User: A tryptophan lies among aromatic and acidic side chains on a helical face of RNA polymerase sigma-70 factor from Prevotellaceae. What does a minibinder need to fit there?

The target, possibly one domain of the protein: MDETLIRRIKQGDEKAFDAVYREYYPLLCRFALQLLRSPELAEEVVDDVFFALWNQRSEIDIRSLKAYLLKAVRNKSLNEMNSLAHRRRQMTGRIDTHDRLDFLSSLFDDEHPLEQLLCKETEAQFRRIVDSLPEESRRVFMMQRMEGKKYAEIAMELGISVNTVKYHMKKTIRLLSEMLGKYLLLLLLLR

The starting binder: MRKVTDKEFRKLLRRVAREAKEKGLDPEEGMRLFLEEYRKKYGKEPENPAYVEFAEFYMRRYL

Predicted complex (target, then binder):
């Protein structure tokens, strides 16, 4: 139970903070790396999370350090990805990252340890579930995931509405999340 | 002097920590180097004690 560590950190106990920082740093960096695909950005995000934790420690009302840290890394990583998408849009005029950010923001779940999300058995399970999807849902998912097509492009190519594309994606994501867990799905889709 | 942003603080910290590691400095020596470089760049000491405390955590982890 993290209650004692959380209380000690809130009281300014530097040894408690240092222990948590060192213990969680590698795990959080691996998680952030899956989202950001840049070791430098991943380390910066994790350092930012711990910087904020220390500076705002008296204001934090949390029950679980692990859940808090994973959510904070997720949120900062999504913000960083949105910033990168904005810069890329300014350079190229494309907006394909918005759909990815919406997808990612729907996926977080604190119930699955990061280590479990990185195993090969999980990847095989993901593949089996994708292969079992109804044909049109699988086509929409694969066009978005593998070919990087925007929802509007998928809609045009398949002769369906953008709302129908969104429906297929939302339904597929829900199914995958129920069977694999949100963190696992996130990591598998970002590889 | 304008306020040093969180991003500027952490950027300097990372740069100095890398230099300290190349020189084989321990965390205490790295902190002295950081505070010296901070004063050179911004003309003042860090104002928030929590920022200095975090820099110490960073140096102990990195070095």
């Amino acid at each position: 139970m993290d209650e004692t560590l959380i209380r000690r950190i809130k009281q300014g106990d530097e040894k408690a903070f240092d222990a948590v920082y060192r213990e969680y740093y590698p795990l959080l960096c691996r998680f952030a790396l899956q989202l950001l695909r840049s070791p430098e950005l991943a380390e910066e995000v994790v350092d930012d999370v711990f910087f904020a934790l220390w500076n705002q420690r008296s204001e934090i009302d949390i029950r679980s350090l692990k859940a808090y840290l994973l959510k904070a890394v997720r949120n900062k990583s999504l913000n960083e990805m949105n910033s990168l998408a904005h810069r890329r849009r300014q350079m190229t005029g494309r907006i394909d990252t918005h759909d990815r950010l919406d997808f990612l923001s729907s996926l977080f779940d604190d119930e699955h340890p990061l280590e479990q999300l990185l195993c090969k058995e999980t990847e095989a399970q993901f593949r089996r579930i994708v292969d079992s999807l109804p044909e049109e849902s699988r086509r929409v998912f694969m066009m978005q995931r593998m070919e990087g097509k925007k929802y509007a492009e998928i809609a045009m190519e398949l002769g369906i509405s953008v709302n129908t594309v969104k429906y297929h994606m939302k339904k597929t994501i829900r199914l995958l999340s129920e069977m694999l867990g949100k963190y696992l799905l996130l990591l598998l889709l970002l590889r | 002097m304008r306020k040093v942003t969180d991003k500027e603080f952490r950027k300097l910290l990372r740069r100095v920590a890398r230099e300290a590691k190349e020189k084989g400095l321990d965390p205490e020596e790295g902190m002295r180097l950081f505070l010296e470089e901070y004063r050179k760049k911004y003309g003042k000491e860090p104002e928030n004690p929590a920022y200095v405390e975090f820099a110490e955590f960073y140096m102990r982890r990195y070095l």

Model: All structures and outcomes here are computed, not measured. Initially, the binder's third helix sets Phe54 against target Phe17, Tyr21, Phe50 and Phe51, while binder Glu53 and Phe57 meet that tryptophan, Trp54. The first helix covers target Phe51 and forms salt bridges with Glu44 and Asp48. Each trial alters the template, the best binder so far.

User: What does Tyr58 to Phe do?

Model: Predicted binding is reduced. Without its hydroxyl, the ring that rested on target Asp47 only grazes it, and binder Arg14 loses its salt bridge to target Glu44. The template stays.

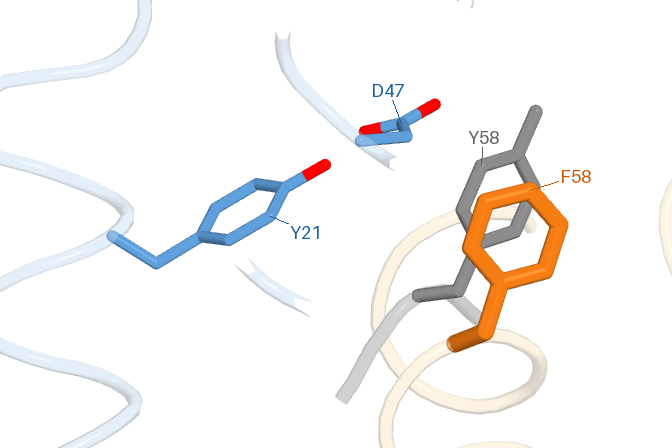
Binder Tyr58 to Phe, with the old side chain gray, the new one orange, and target Tyr21 and Asp47 blue. Throughout, dashed lines are the polar contacts of just the one model drawn; the text counts only contacts that most of the models share.

User: And Arg61 to Val?

Model: It is predicted to be strongly deleterious. Arginine hydrogen-bonds to target Tyr21 and Tyr25 and pairs with Asp47. Valine probably lacks the reach and polarity for that, though the variant cannot be placed reliably.

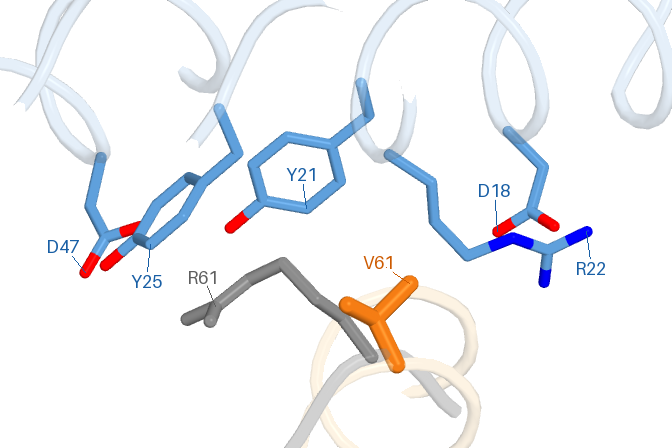
Arg61 to Val, overlaid on the template's pose, near target Tyr21, Tyr25 and Asp47.

User: What about Glu56 to Arg, Phe57 to Met and Arg61 to Phe?

Model: The modelled interaction gets stronger, and this becomes the template. Arg56 removes a negative charge near target Glu14. Met57 keeps target Glu14, Phe17 and Trp54 but releases Asp18 and Tyr21. Phe61 gives up polar bonds and lies against target Tyr21, Arg22 and Tyr25. Less repulsion and aromatic packing may both help, but no change is isolated.

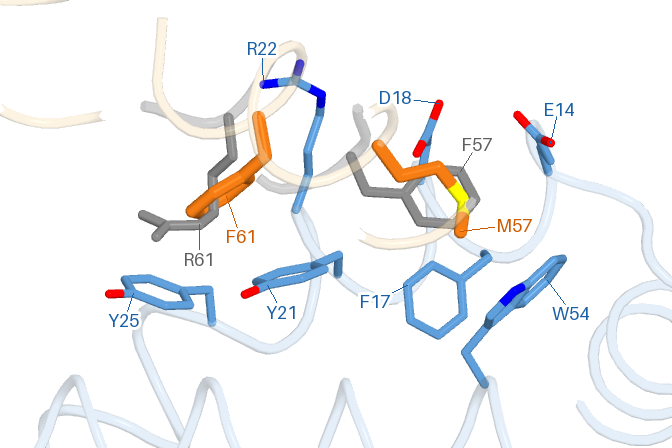
Phe57 to Met and Arg61 to Phe, with target Phe17, Tyr21, Tyr25 and Trp54.

User: Phe9 to Val, Arg14 to Met and Phe54 to Asp?

Model: This set badly underperforms in silico and yields no trustworthy pose. In the template, Phe9 touches target Phe51, Arg14 pairs with target Asp48, and Phe54 fills the aromatic cluster. Burying a carboxylate among those rings is a plausible cost, though the other changes may contribute.

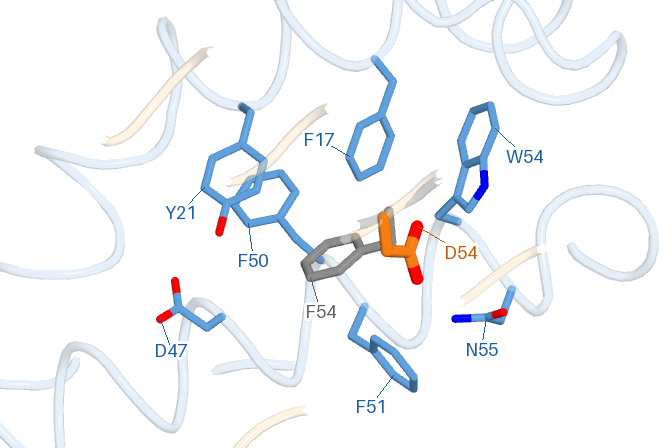
Phe54 to Asp, overlaid on the template's pose, amid target Phe17, Tyr21, Phe50 and Phe51.

User: How does Phe61 to Trp fare?

Model: Predicted binding is essentially unchanged, so Phe61 stays. The indole keeps target Tyr21 and exchanges Arg22 and Tyr25 for Phe17 and a hydrogen bond to Asp18. Binder Phe54 loses target Tyr21, so gains and losses may cancel.

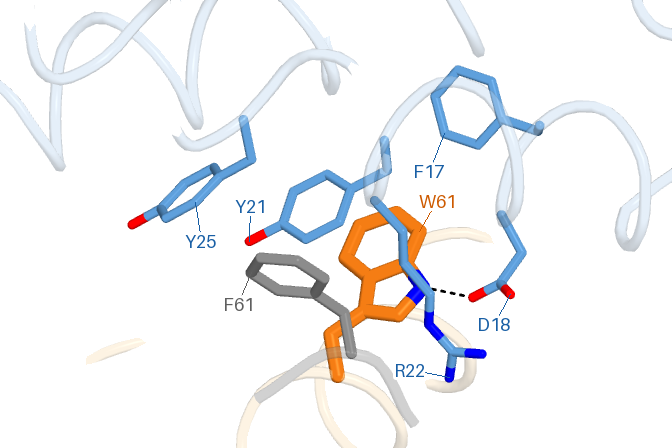
Phe61 to Trp, beside target Phe17, Asp18, Tyr21 and Tyr25.

User: And Tyr62 to His?

Model: This is predicted to be beneficial and joins the template. Tyrosine has no lasting contact, whereas histidine leans on target Tyr25 and hydrogen-bonds to Asp47, which loses its hydrogen bond with binder Tyr58. The smaller polar ring seems to suit this junction of aromatic and acidic surface.

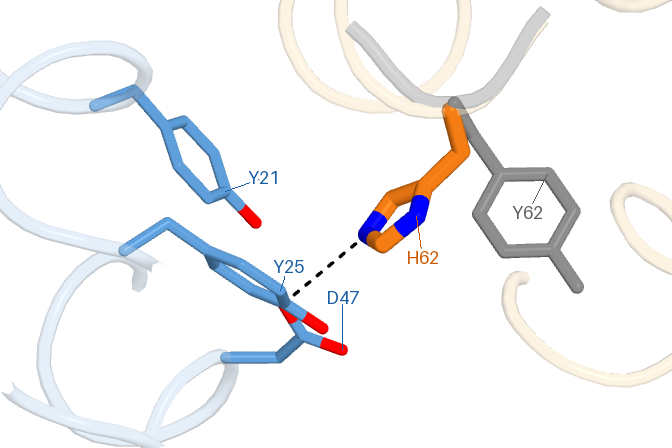
Tyr62 to His, with target Tyr21, Tyr25 and Asp47.

User: What follows from Ala50 to Tyr, Phe54 to Leu and His62 to Ala?

Model: The modelled interaction gets much weaker, with no dependable placement. Alanine cannot keep histidine's bond to target Asp47, leucine may underfill the aromatic cluster, and tyrosine adds bulk where Ala50 brushes target Trp54, Asn55 and Arg57. Any of these could matter.

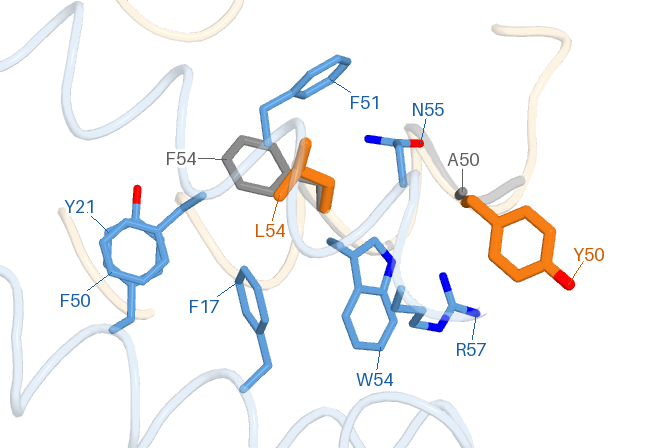
Phe54 to Leu and Ala50 to Tyr, overlaid on the template's pose, near target Phe50, Phe51, Trp54 and Asn55.

User: Ala50 to Ile, Glu53 to Asn and Phe54 to Leu?

Model: Predicted binding is sharply reduced, and the pose is again uncertain. Asparagine cannot replace Glu53's salt bridge to target Arg57. Leu54 appears in both this trial and the previous one, which suggests the ring matters without proving it.

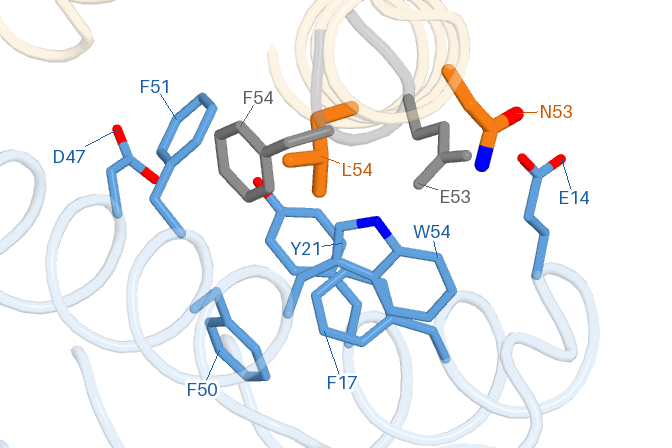
Phe54 to Leu and Glu53 to Asn, with target Glu14, Phe17, Phe51 and Trp54.

User: What about Glu53 to Phe alone?

Model: It is inferior by the score. Phenylalanine contacts target Glu14, Phe17 and Trp54 but forfeits the hydrogen bond to Trp54 and the salt bridge to Arg57. Binder Phe54 also loses target Tyr21 and Trp54. Glutamate's polar bonds apparently outweigh its closeness to the negative Glu14.

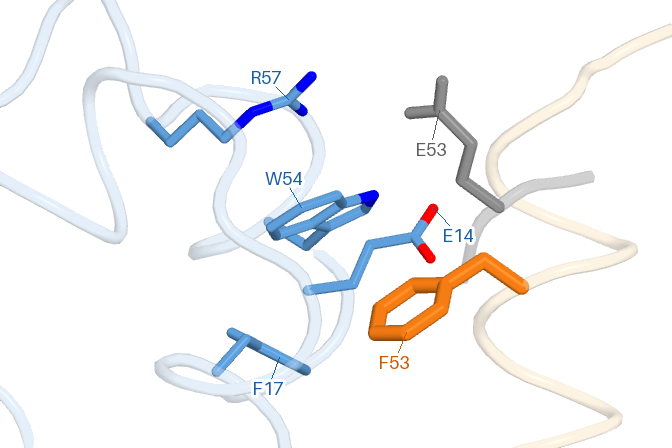
Glu53 to Phe, among target Glu14, Phe17, Trp54 and Arg57.

User: And Arg56 to His?

Model: The change is predicted to be neutral, and Arg56 remains. Arginine pairs with target Glu14 in this template, while histidine makes no stable contact, so that salt bridge seems to add little.

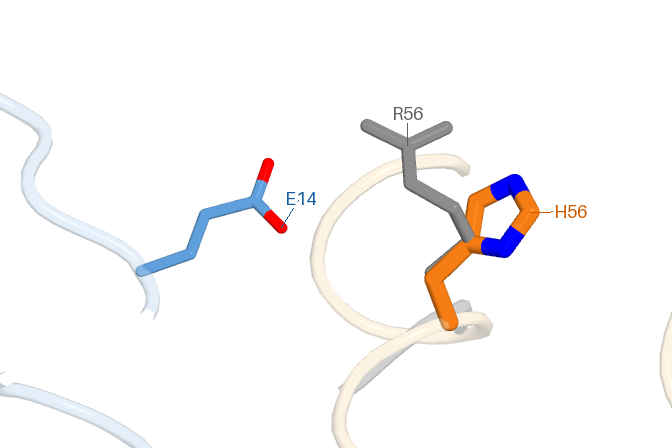
Arg56 to His, near target Glu14.

User: How about Glu53 to Trp, Phe54 to Trp and Tyr58 to Ala?

Model: The variant is far inferior by the score. The tryptophan at 53 hydrogen-bonds to target Glu14 but drops glutamate's bonds to Trp54 and Arg57. The one at 54 still occupies the cluster, Ala58 leaves target Asp47, and binder Met57 loses its previous partners. Two bulky rings may disturb the neighboring fit.

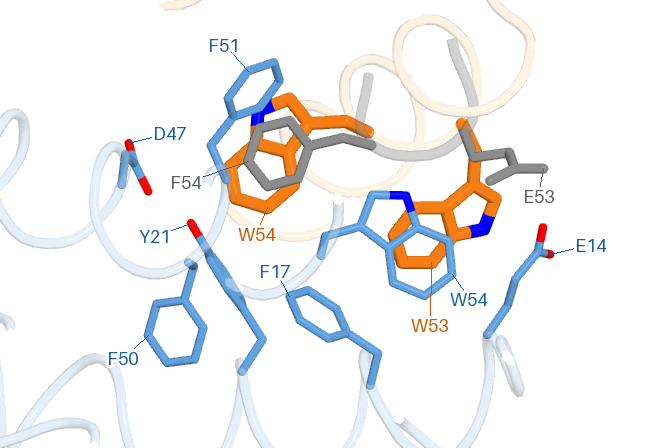
Phe54 to Trp and Glu53 to Trp, with target Glu14, Phe17, Phe51 and Trp54.

User: Tyr58 to Glu with Phe61 to His?

Model: The pair underperforms in silico. Glu58 replaces packing on target Asp47 with a nearby like charge, and His61 keeps target Tyr21 and Tyr25 but loses Arg22. Repulsion and a smaller ring are both possible causes.

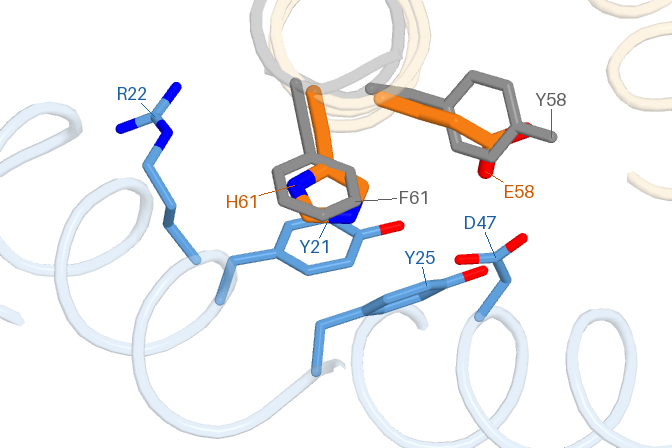
Phe61 to His and Tyr58 to Glu, beside target Tyr21, Arg22, Tyr25 and Asp47.

User: What happens with Phe61 to Arg and His62 to Tyr?

Model: Predicted binding is greatly reduced by restoring these starting residues. Arg61 touches target Tyr21 and pairs with Asp18, but Tyr62 finds no steady partner. Neither now covers target Tyr25 or bonds to Asp47, which probably explains the loss.

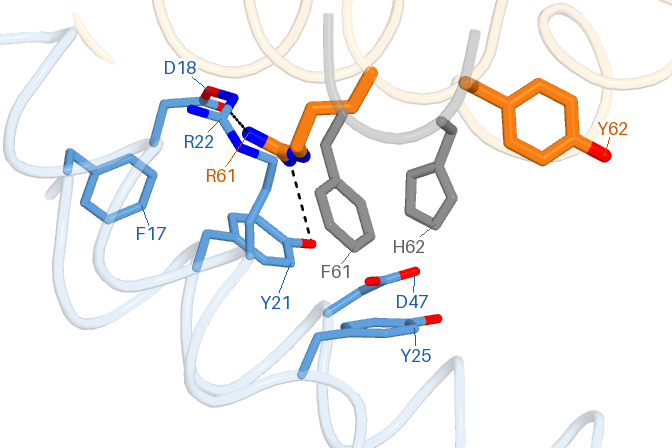
Phe61 to Arg and His62 to Tyr, with target Asp18, Tyr21, Tyr25 and Asp47.

User: And Tyr51 to Trp with Tyr58 to Glu?

Model: The modelled interaction gets weaker. Binder Trp51 keeps target Phe51 and turns packing on Asn55 into a hydrogen bond. Glu58 again faces target Asp47, making repulsion the likelier cause, although that change is not tested alone.

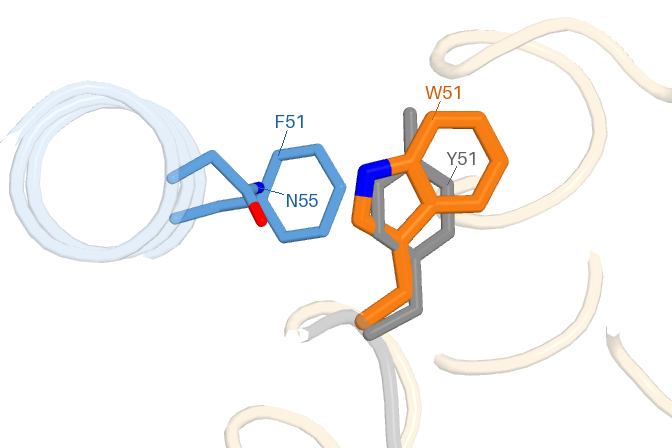
Tyr51 to Trp, beside target Phe51 and Asn55.

User: Phe9 to Leu, Arg10 to Lys and Tyr58 to Phe?

Model: Predicted binding is about unchanged, and the template stays. Each replacement keeps its predecessor's target partners: Phe51 for Leu9, Phe51 and the Asp48 salt bridge for Lys10, and Asp47 for Phe58. Together, these conservative changes appear tolerated.

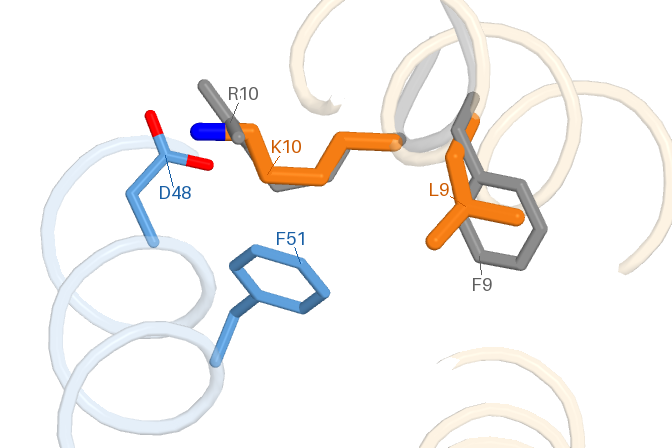
Arg10 to Lys and Phe9 to Leu, with target Asp48 and Phe51.

User: What about Arg10 to Met with Tyr58 to Phe?

Model: This pair outperforms the template in silico and is carried forward. Met10 gives up the salt bridge to target Asp48 and lies against Asp47 and Phe51, while Phe58 stays on target Asp47. Binder Arg14 already pairs with Asp48, perhaps freeing position 10 for nonpolar packing. Phe58 alone is deleterious by the score in the starting design, which points toward methionine, but the backgrounds differ.

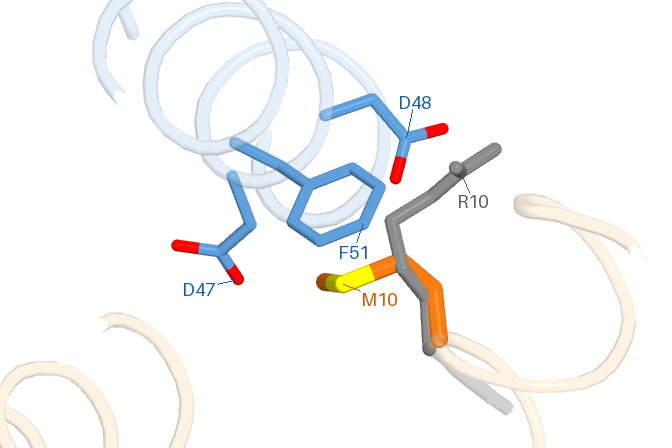
Arg10 to Met, with target Asp47, Asp48 and Phe51.

User: And Arg14 to Ala, Ala50 to Lys and Phe58 to Gln?

Model: The combination is predicted to be highly deleterious. Ala14 abandons target Glu44 and Asp48. Lys50 gains hydrogen bonds with target Trp54 and Asn55 but approaches the positive Arg57, and binder Glu53 and Arg56 lose their salt bridges. Gln58 trades packing on target Asp47 for a hydrogen bond. The new bonds seem unable to repay those losses.

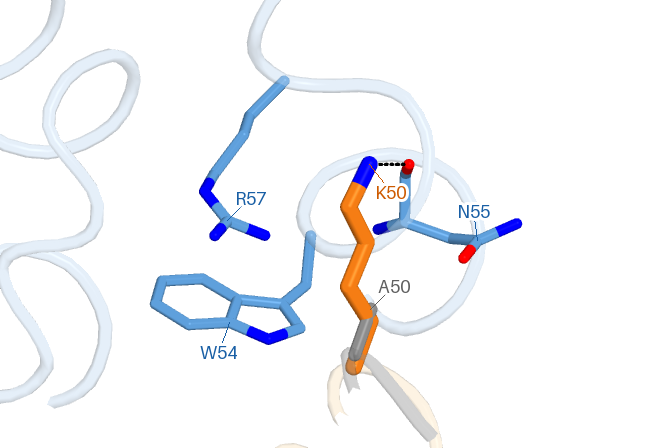
Ala50 to Lys, near target Trp54, Asn55 and Arg57.

User: Which design is best overall?

Model: The template carrying Met10, Arg56, Met57, Phe58, Phe61 and His62 is far superior to the start by the score, and its interface is predicted with confidence.

Its sequence: MRKVTDKEFMKLLRRVAREAKEKGLDPEEGMRLFLEEYRKKYGKEPENPAYVEFARMFMRFHL

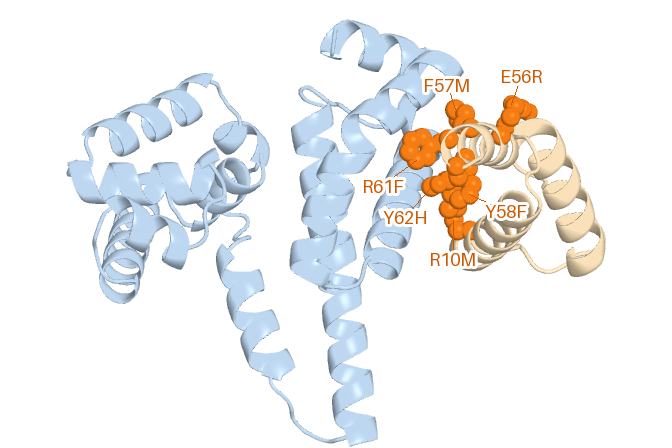
The final complex, with the target pale blue, the binder pale orange, and side chains that differ from the start as orange spheres.

User: So what does this target want from a binder?

Model: The predictions favor a nonpolar center with matched polar edges. Binder Phe54 fills the aromatic cluster, with Met57 alongside. An aromatic ring at 61 covers target Tyr21, and His62 links target Tyr25 and Asp47. Binder Phe9, Met10 and Tyr51 surround target Phe51, and a ring at 58 rests on target Asp47. At the edges, binder Glu53 bonds to target Trp54 and Arg57, while binder Arg14 pairs with target Asp48. Position 56 accepts arginine or histidine.

The predictions disfavor valine at 61, tyrosine at 62 and phenylalanine at 53. Judging only from combined changes, they also argue against replacing Phe54 or Arg14, or placing an acid at 58.